The starting design is a 68-residue helical minibinder against the arsenate reductase ArsC from Pseudomonadota.

Starting design: MMKVFRQAKKFLGMSRKEFEEIRKIVYKKLPNLSGLDFLGVLYFYKYDRATPSQIDRIIREYFEKKAR

Target: MKNILFLCTGNSARSIMAEGYMNHAGRGRWRAWSAGSTPTGKVNPFAIETLVVHGIEPPEDARSKTWDEFAAPDAPVMNAVVTVCDNAASEVCPIWPTRDGEVLKKLHWSFPDPAAATGSNEEIRAAFAAVFDDIRTQIDAYLKQS

In silico complex, binder last:
């Protein structure tokens, strides 16, 4: 079982959907979490709806939370840390806990911010669905390599 | 069903009373509906600001969107 952490500034949409999808598609191989550098404190309900519409169980403890939780000594040791937005990629992150003989892989997979969408519920749903498809494609490719 | 209610309460602000009212209506029509699909119906119900009498339309719209 390997551990992966998805990071975005707010930890409300993209990183939540990535966490949910990786837990689904990587079940038995990967355990995913998410966090933010400046968490909003609230998960965007459209992120959860998007997972559900795609047949994916939402993370049971989905919450917007600081990445400091994953730098703590008792935090899960990550095998990979992935920034999923450009803002998070440019920020100074904590030193993540490591395990002797294991290499932490740092990745950056940039996705558009679906929370920027405005308009009708259908327009917002479409924006979230498009970003989810990008996330799914990237995670599926990653799972084939690893 | 406890997991679905926790999600509906947390993300949709649904009371237990509202949840059970809609659950009874939906499951009378769809007795074998999965908990995940029921959660999806609840999202459409809340975001459309529907009333219980509009549930047939909500179910149809949810399954139309899900079929991609």
């Amino acid at each position: 079982m390997k551990n992966i952490l998805f990071l975005c500034t707010g930890n409300s949409a993209r990183s939540i959907m990535a966490e949910g999808y990786m837990n689904h598609a990587g079940r038995g191989r990967w355990r995913a979490w998410s966090a933010g550098s400046t968490p909003t404190g609230k998960v965007n309900p459209f992120a959860i709806e998007t997972l559900v519409v795609h047949g994916i169980e939402p993370p049971e403890d989905a919450r917007s939370k600081t990445w400091d939780e994953f730098a703590a000594p008792d935090a899960p040791v990550m095998n990979a840390v992935v920034t999923v937005c450009d803002n998070a990629a440019s920020e100074v992150c904590p030193i993540w806990p490591t395990r002797d003989g294991e290499v932490l892989k740092k990745l950056h997979w940039s996705f558009p911010d679906p929370a920027a969408a405005t308009g009708s519920n259908e327009e917002i749903r479409a924006a979230f669905a498009a970003v989810f498809d990008d996330i799914r494609t990237q995670i599926d490719a990653y799972l084939k390599q690893s | 069903m406890m997991k679905v209610f926790r999600q509906a309460k947390k993300f949709l602000g649904m009371s237990r009373k509202e949840f059970e009212e809609i659950r009874k209506i939906v499951y009378k029509k769809l007795p074998n509906l999965s908990g995940l699909d029921f959660l999806g119906v609840l999202y459409f119900y809340k975001y459309d600001r529907a009333t219980p009498s509009q549930i047939d339309r909500i179910i149809r719209e949810y399954f139309e969107k899900k079929a991609r």

Every structure and binding outcome here is predicted rather than measured.

The binder's third helix lays Leu36, Leu39 and Tyr43 across the target surface around Ile48 and Val52. Its first helix adds Phe11 to that patch and forms salt bridges with target Glu57 and Glu60. Each trial makes substitutions in the best binder so far, called the template, and is compared with it.

## Trial 1

Q: Binder Leu36 rests against target Val52, Gly55 and Ile56. What is the predicted outcome of Leu36 to Pro?

A: A large reduction in binding, with no reliable placement on the target. Proline probably disturbs the helix while also removing leucine's packing.

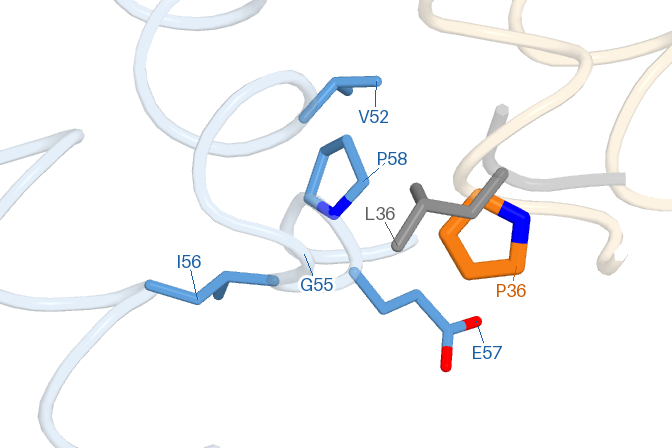
Leu36 to Pro, with the old side chain gray, the new one orange, and target Val52, Gly55 and Ile56 blue. Each close-up shows one of several predicted models, with close polar atoms joined by dashes; a bond that most other predictions lack is treated as absent in the text.

## Trial 2

Q: Binder Tyr62 grazes target Val52 and Val53. Is Tyr62 to Phe worth synthesizing for tighter binding?

A: Probably not; predicted binding looks unchanged. Phe62 and binder Phe44 both settle against target Val53. The hydroxyl seems dispensable.

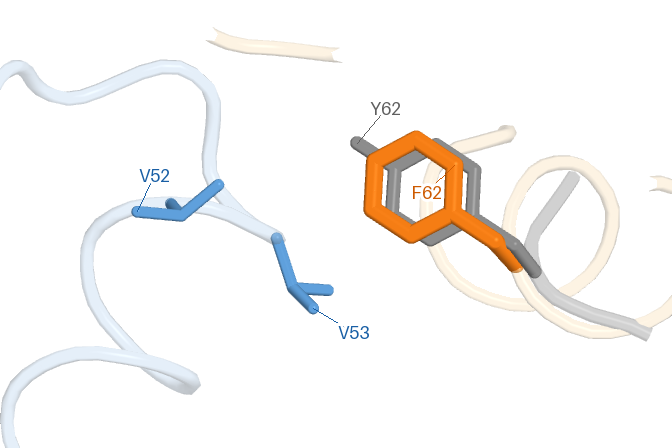
Tyr62 to Phe beside target Val52 and Val53.

## Trial 3

Q: Binder Tyr43 contacts target Pro45, Ile48 and Glu49, while Phe44 meets target Arg125. Does Tyr43 to Arg with Phe44 to Leu improve binding, or is it a liability?

A: It is a severe predicted liability, leaving the binding mode uncertain. Burying a charge may be costly, but either substitution could be responsible.

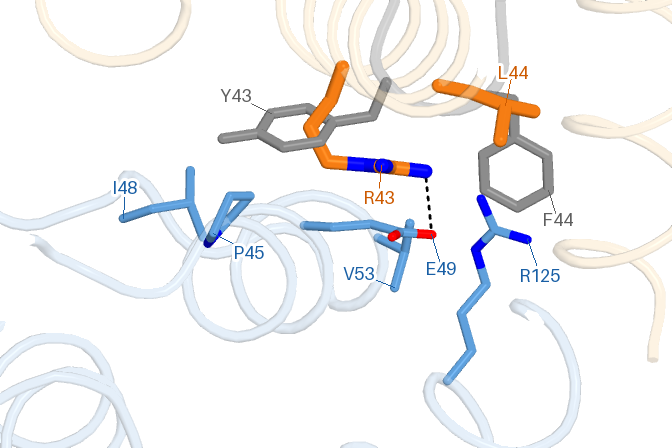
Tyr43 to Arg and Phe44 to Leu near target Ile48 and Arg125.

## Trial 4

Q: Binder Phe44 leans on target Arg125. What comes of Phe44 to Gln alone?

A: Predicted binding falls, and no dependable complex emerges. A flexible, polar amide probably cannot replace the ring's broad nonpolar face.

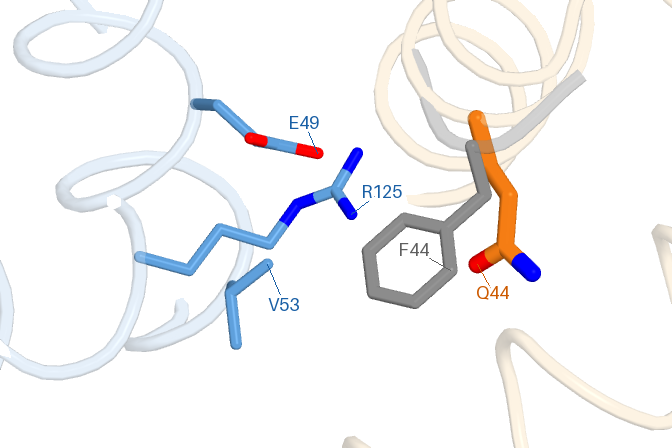
Phe44 to Gln among target Glu49, Val53 and Arg125.

## Trial 5

Q: Binder Asp48 only brushes target Asn121 and Arg125. Is Asp48 to Thr worth making?

A: No, it is expected to bind worse, and its placement is unclear. The negative charge may help by attracting target Arg125 even without close contact.

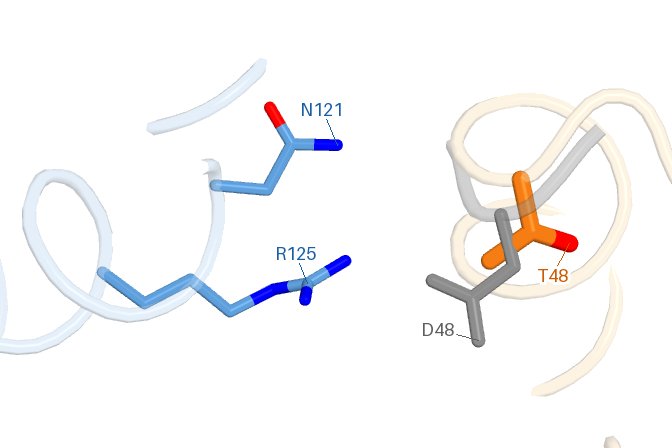
Asp48 to Thr beside target Asn121 and Arg125.

## Trial 6

Q: Binder Tyr43 covers target Pro45, Ile48 and Glu49, with Phe44 against target Arg125. Does Tyr43 to Lys with Phe44 to Glu help or hurt?

A: It hurts predicted binding badly, and no convincing pose remains. Although these charges could complement the target's, trading both rings for them probably sacrifices too much packing.

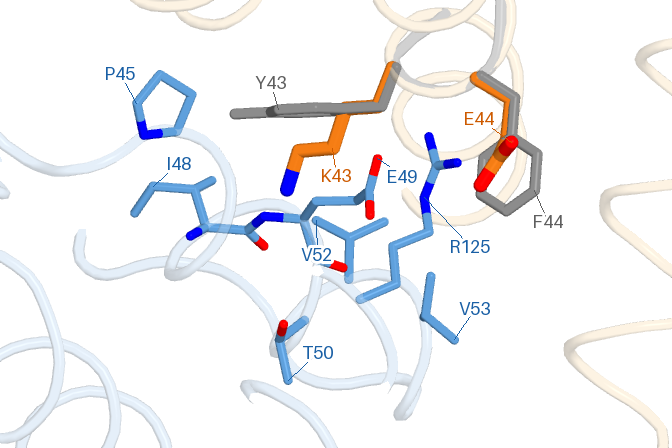
Tyr43 to Lys and Phe44 to Glu, laid onto the template's pose, near target Glu49 and Arg125.

## Trial 7

Q: Binder Phe11 nestles against target Val43 and Ile48. What is the outcome of Phe11 to Tyr?

A: A reduction in predicted binding, with no trustworthy contacts to inspect. A buried hydroxyl needs a hydrogen-bond partner, which it may not reach in this template.

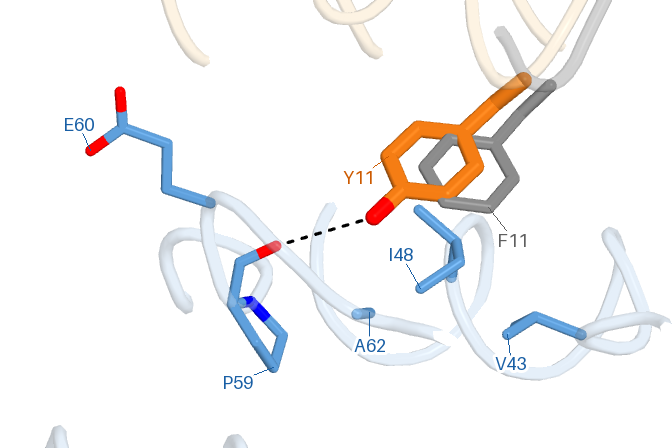
Phe11 to Tyr near target Val43, Ile48 and Pro59.

## Trial 8

Q: Binder Tyr43 lies on target Pro45, Ile48 and Glu49, and Phe44 on target Arg125. Is Tyr43 to Glu with Phe44 to Val worth synthesizing?

A: No, modelled binding is weaker and the docking uncertain. Glutamate may repel target Glu49 and valine may be too short, though their effects cannot be separated.

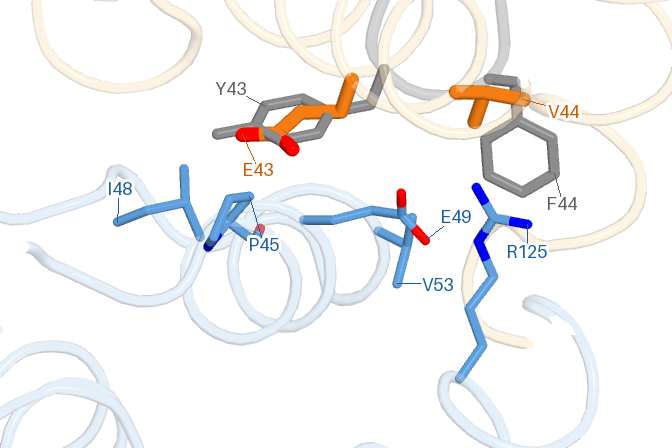
Tyr43 to Glu and Phe44 to Val near target Glu49 and Arg125.

## Trial 9

Q: Binder Phe11 touches target Val43 and Ile48, and Phe44 touches target Arg125. Is Phe11 to Ile with Phe44 to Ile an asset or a liability?

A: A predicted liability, without a well-defined complex. Both positions stay hydrophobic, suggesting that shape matters at one or both.

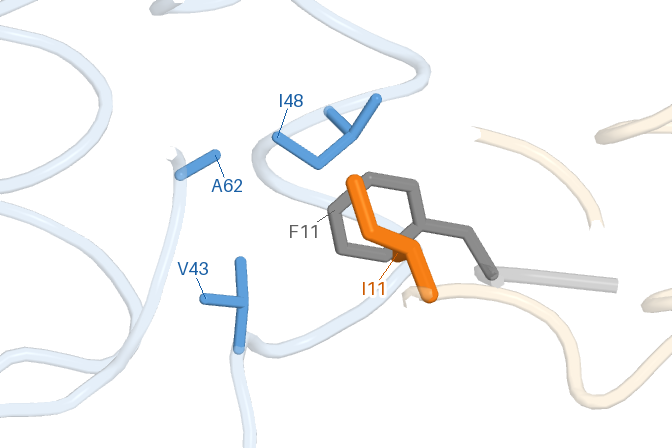
Phe11 to Ile near target Val43, Ile48 and Ala62.

## Trial 10

Q: Binder Leu39 presses on target Val52, which binder Gly40 just reaches. What follows from Leu39 to Phe with Gly40 to Tyr?

A: A large drop in computed binding, and no credible pose. Either added ring could crowd target Val52 and hold the helix away.

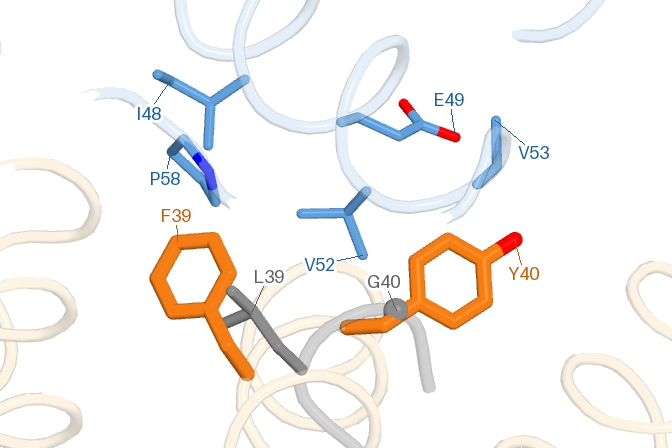
Leu39 to Phe and Gly40 to Tyr around target Val52.

## Trial 11

Q: Binder Tyr43 sits over target Pro45, Ile48 and Glu49. Is Tyr43 to Leu worth synthesizing?

A: Yes, predicted binding is far better, and this becomes the template. Leu43 packs against target Ile48, Glu49 and Val52. Binder Gln7 leaves target Pro58 to hydrogen-bond with target Glu57, and binder Phe11 gains target Ala62. The patch probably prefers a wholly nonpolar side chain to one bearing a hydroxyl.

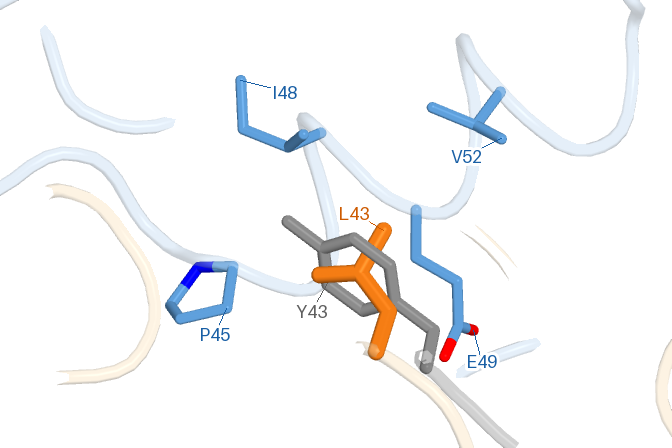
Tyr43 to Leu among target Pro45, Ile48, Glu49 and Val52.

## Trial 12

Q: Binder Lys3 forms a salt bridge with target Glu57. Does Lys3 to Arg improve binding, or is it a liability?

A: Neither; the prediction is neutral, so lysine stays. Arg3 bridges to both target Glu57 and Glu60, but competition from water may leave the extra pairing little value.

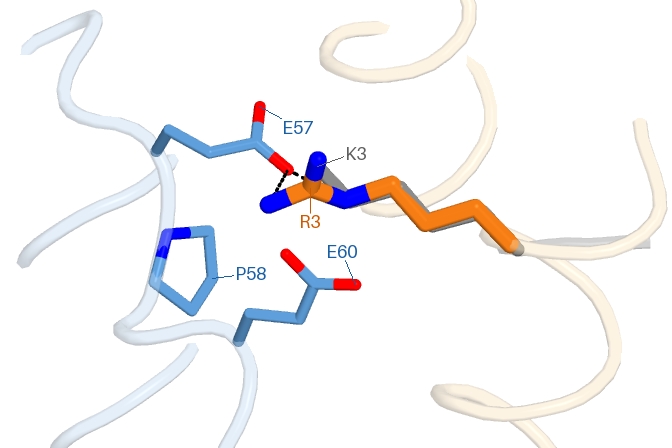
Lys3 to Arg beside target Glu57 and Glu60.

## Trial 13

Q: Binder Lys65 makes a salt bridge with target Glu122. What is the outcome of Lys65 to Ala?

A: A predicted improvement, carried into the template. Ala65 only skims target Val53, while binder Phe11 shifts from target Val43 to Pro58. These contacts do not explain the gain.

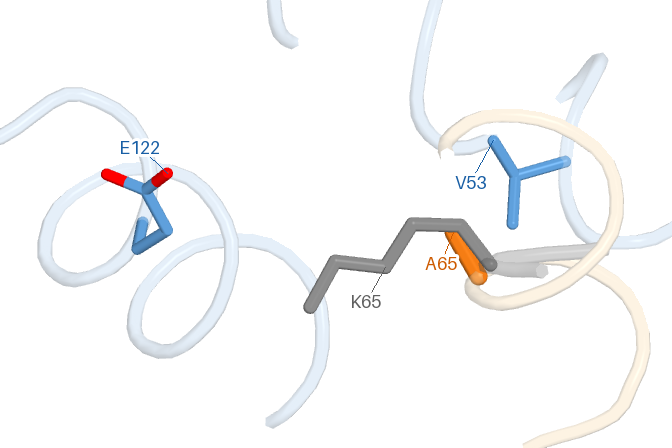
Lys65 to Ala with target Val53 and Glu122.

## Trial 14

Q: Binder Leu36 now contacts target Val52, Gly55, Ile56 and Glu57. Is Leu36 to Phe worth making?

A: No, it is predicted to bind worse. Phe36 keeps all but target Glu57, and binder Leu39 loses target Val52 and Pro58. The larger ring may prop its neighbor off the surface.

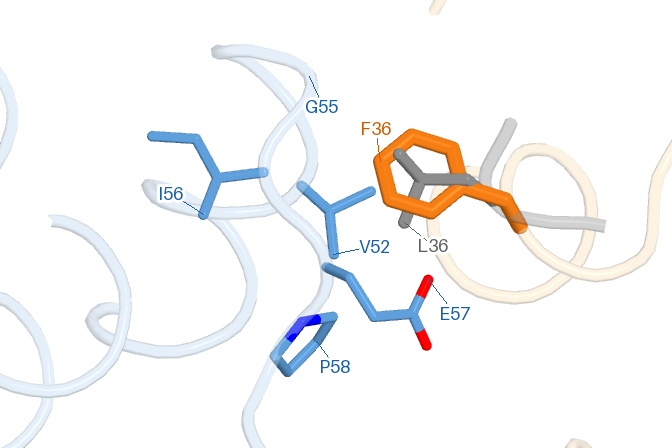
Leu36 to Phe near target Val52, Ile56 and Glu57.

## Trial 15

Q: Binder Leu43 meets target Ile48, Glu49 and Val52. Does Leu43 to Phe help or hurt?

A: Neither, by prediction, so leucine stays. Phe43 touches target Pro45, Ile48 and Glu49, as tyrosine does, and contacts along the binder's first helix rearrange. Since a ring is tolerated, tyrosine's drawback is probably its hydroxyl.

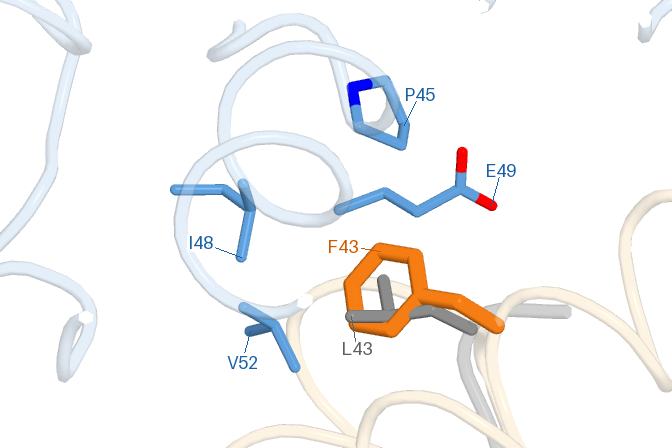
Leu43 to Phe among target Pro45, Ile48, Glu49 and Val52.

## Trial 16

Q: Binder Phe11 now lies against target Ile48, Pro58 and Ala62. What comes of Phe11 to Ile alone?

A: A reduction in modelled binding. Ile11 contacts target Val43, Pro45 and Ile48, and binder Gln7 loses its hydrogen bond to target Glu57. The shorter, branched side chain seems unable to reach the target's loop.

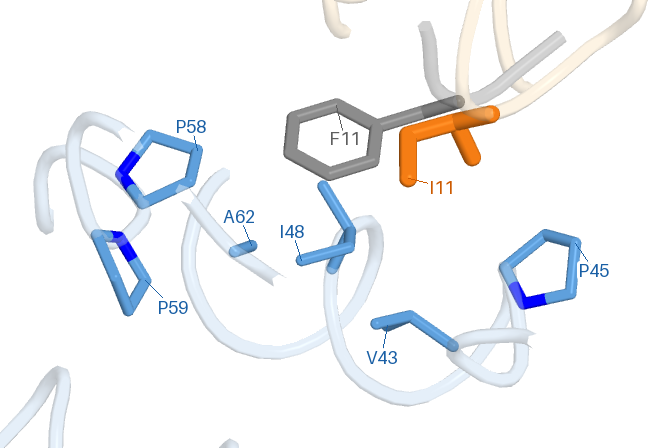
Phe11 to Ile near target Val43, Ile48 and Pro58.

## Trial 17

Q: Binder Arg6 has no consistent target partner in this template. Is Arg6 to Lys worth synthesizing?

A: Probably not; computed binding is about the same. Lys6 finds no lasting partner either, and keeping the charge likely leaves little altered.

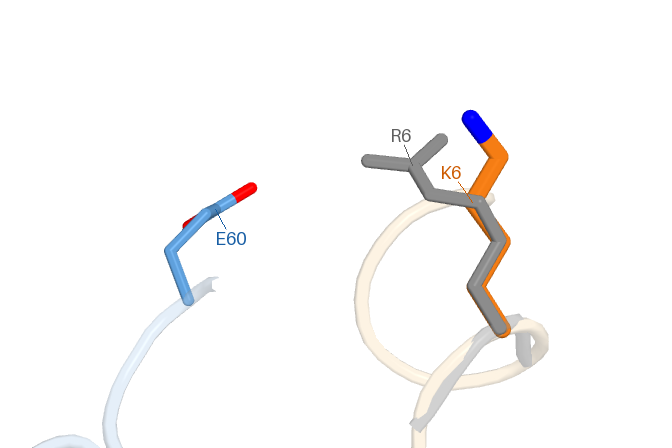
Arg6 to Lys with target Glu60.

## Trial 18

Q: Binder Phe11 touches target Ile48, Pro58 and Ala62. Binder Tyr47 touches target Pro45 and Phe46, its backbone hydrogen-bonded to target Asn121. Does Phe11 to Tyr with Tyr47 to Ala improve binding, or is it a liability?

A: It improves predicted binding, and both enter the template. Tyr11 contacts target Val43, Ile48 and Ala62 and hydrogen-bonds to the backbone of target Pro59. Ala47 retains target Phe46 and Asn121, though binder Asp48 loses a salt bridge to target Arg125.

Tyr11 alone fares worse in trial 7, so Ala47 or the intervening substitutions may let its hydroxyl find a partner. Neither member of the pair can take sole credit.

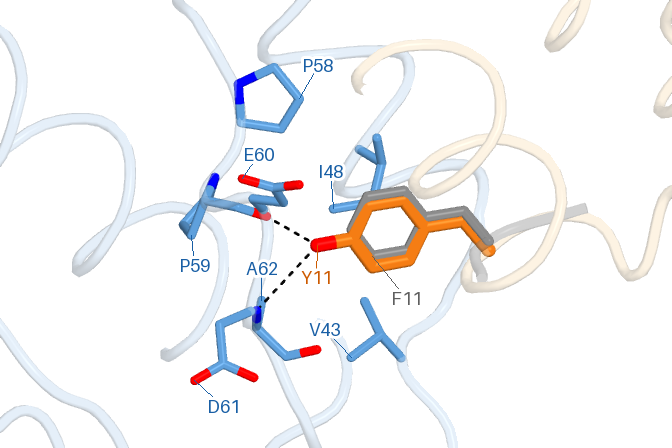
Phe11 to Tyr near target Val43, Ile48, Pro59 and Ala62.

## Trial 19

Q: Binder Leu39 rests on target Val52 and Pro58, and Phe44 on target Glu49, Val53 and Arg125. What is the outcome of Leu39 to Tyr with Phe44 to Glu?

A: A large predicted reduction, with no secure placement. Tyrosine may crowd the interface, glutamate may repel target Glu49, or both.

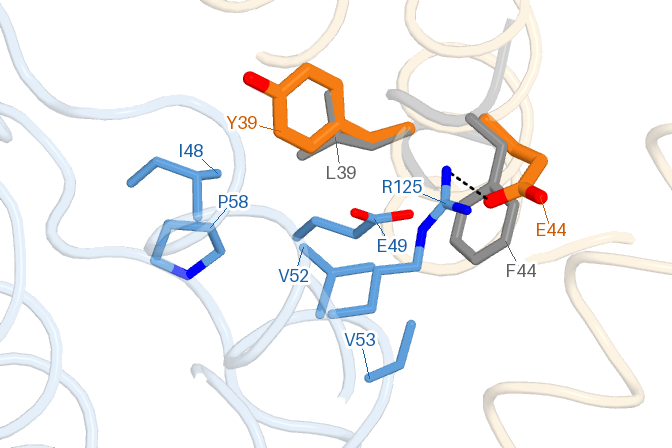
Leu39 to Tyr and Phe44 to Glu near target Glu49, Val52 and Arg125.

## What the predictions favor

The best design comes from trial 18 and carries Phe11 to Tyr, Tyr43 to Leu, Tyr47 to Ala and Lys65 to Ala. It is predicted to bind far better than the start, with a confidently modelled interface.

Final design: MMKVFRQAKKYLGMSRKEFEEIRKIVYKKLPNLSGLDFLGVLLFYKADRATPSQIDRIIREYFEAKAR

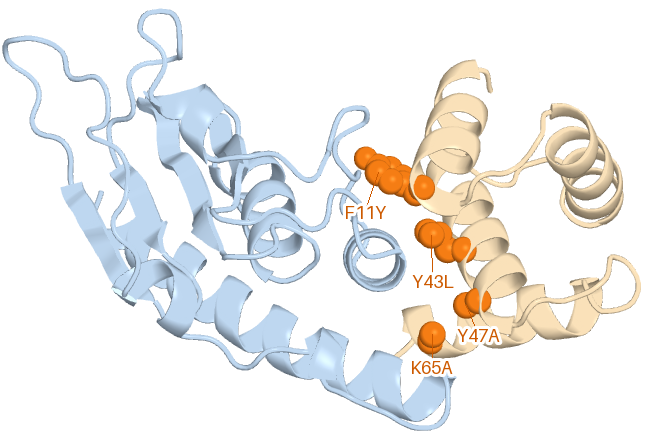
The final complex, with the target pale blue, the binder pale orange, and side chains that differ from the start as orange spheres.

The predictions favor a nonpolar binder face over target Ile48 and Val52: leucine at binder positions 36 and 39, leucine or phenylalanine at 43, and phenylalanine at 44. Position 11 prefers an aromatic ring, with tyrosine favored only in the variant that also has Leu43, Ala47 and Ala65.

Around that core, binder Lys3, Arg6 and Gln7 meet target Glu57 and Glu60, binder Lys10 bonds to the backbone of target Ala62, and binder Ala47 and Asp48 engage target Asn121. Alanine suffices at 47 and 65, and extra salt bridges need not strengthen predicted binding.

The predictions disfavor proline or phenylalanine at binder position 36, tyrosine at 43, glutamine at 44, threonine at 48 and isoleucine at 11. On the evidence of paired substitutions only, they also argue against charges at 43 and 44 and bulky rings at 39 and 40.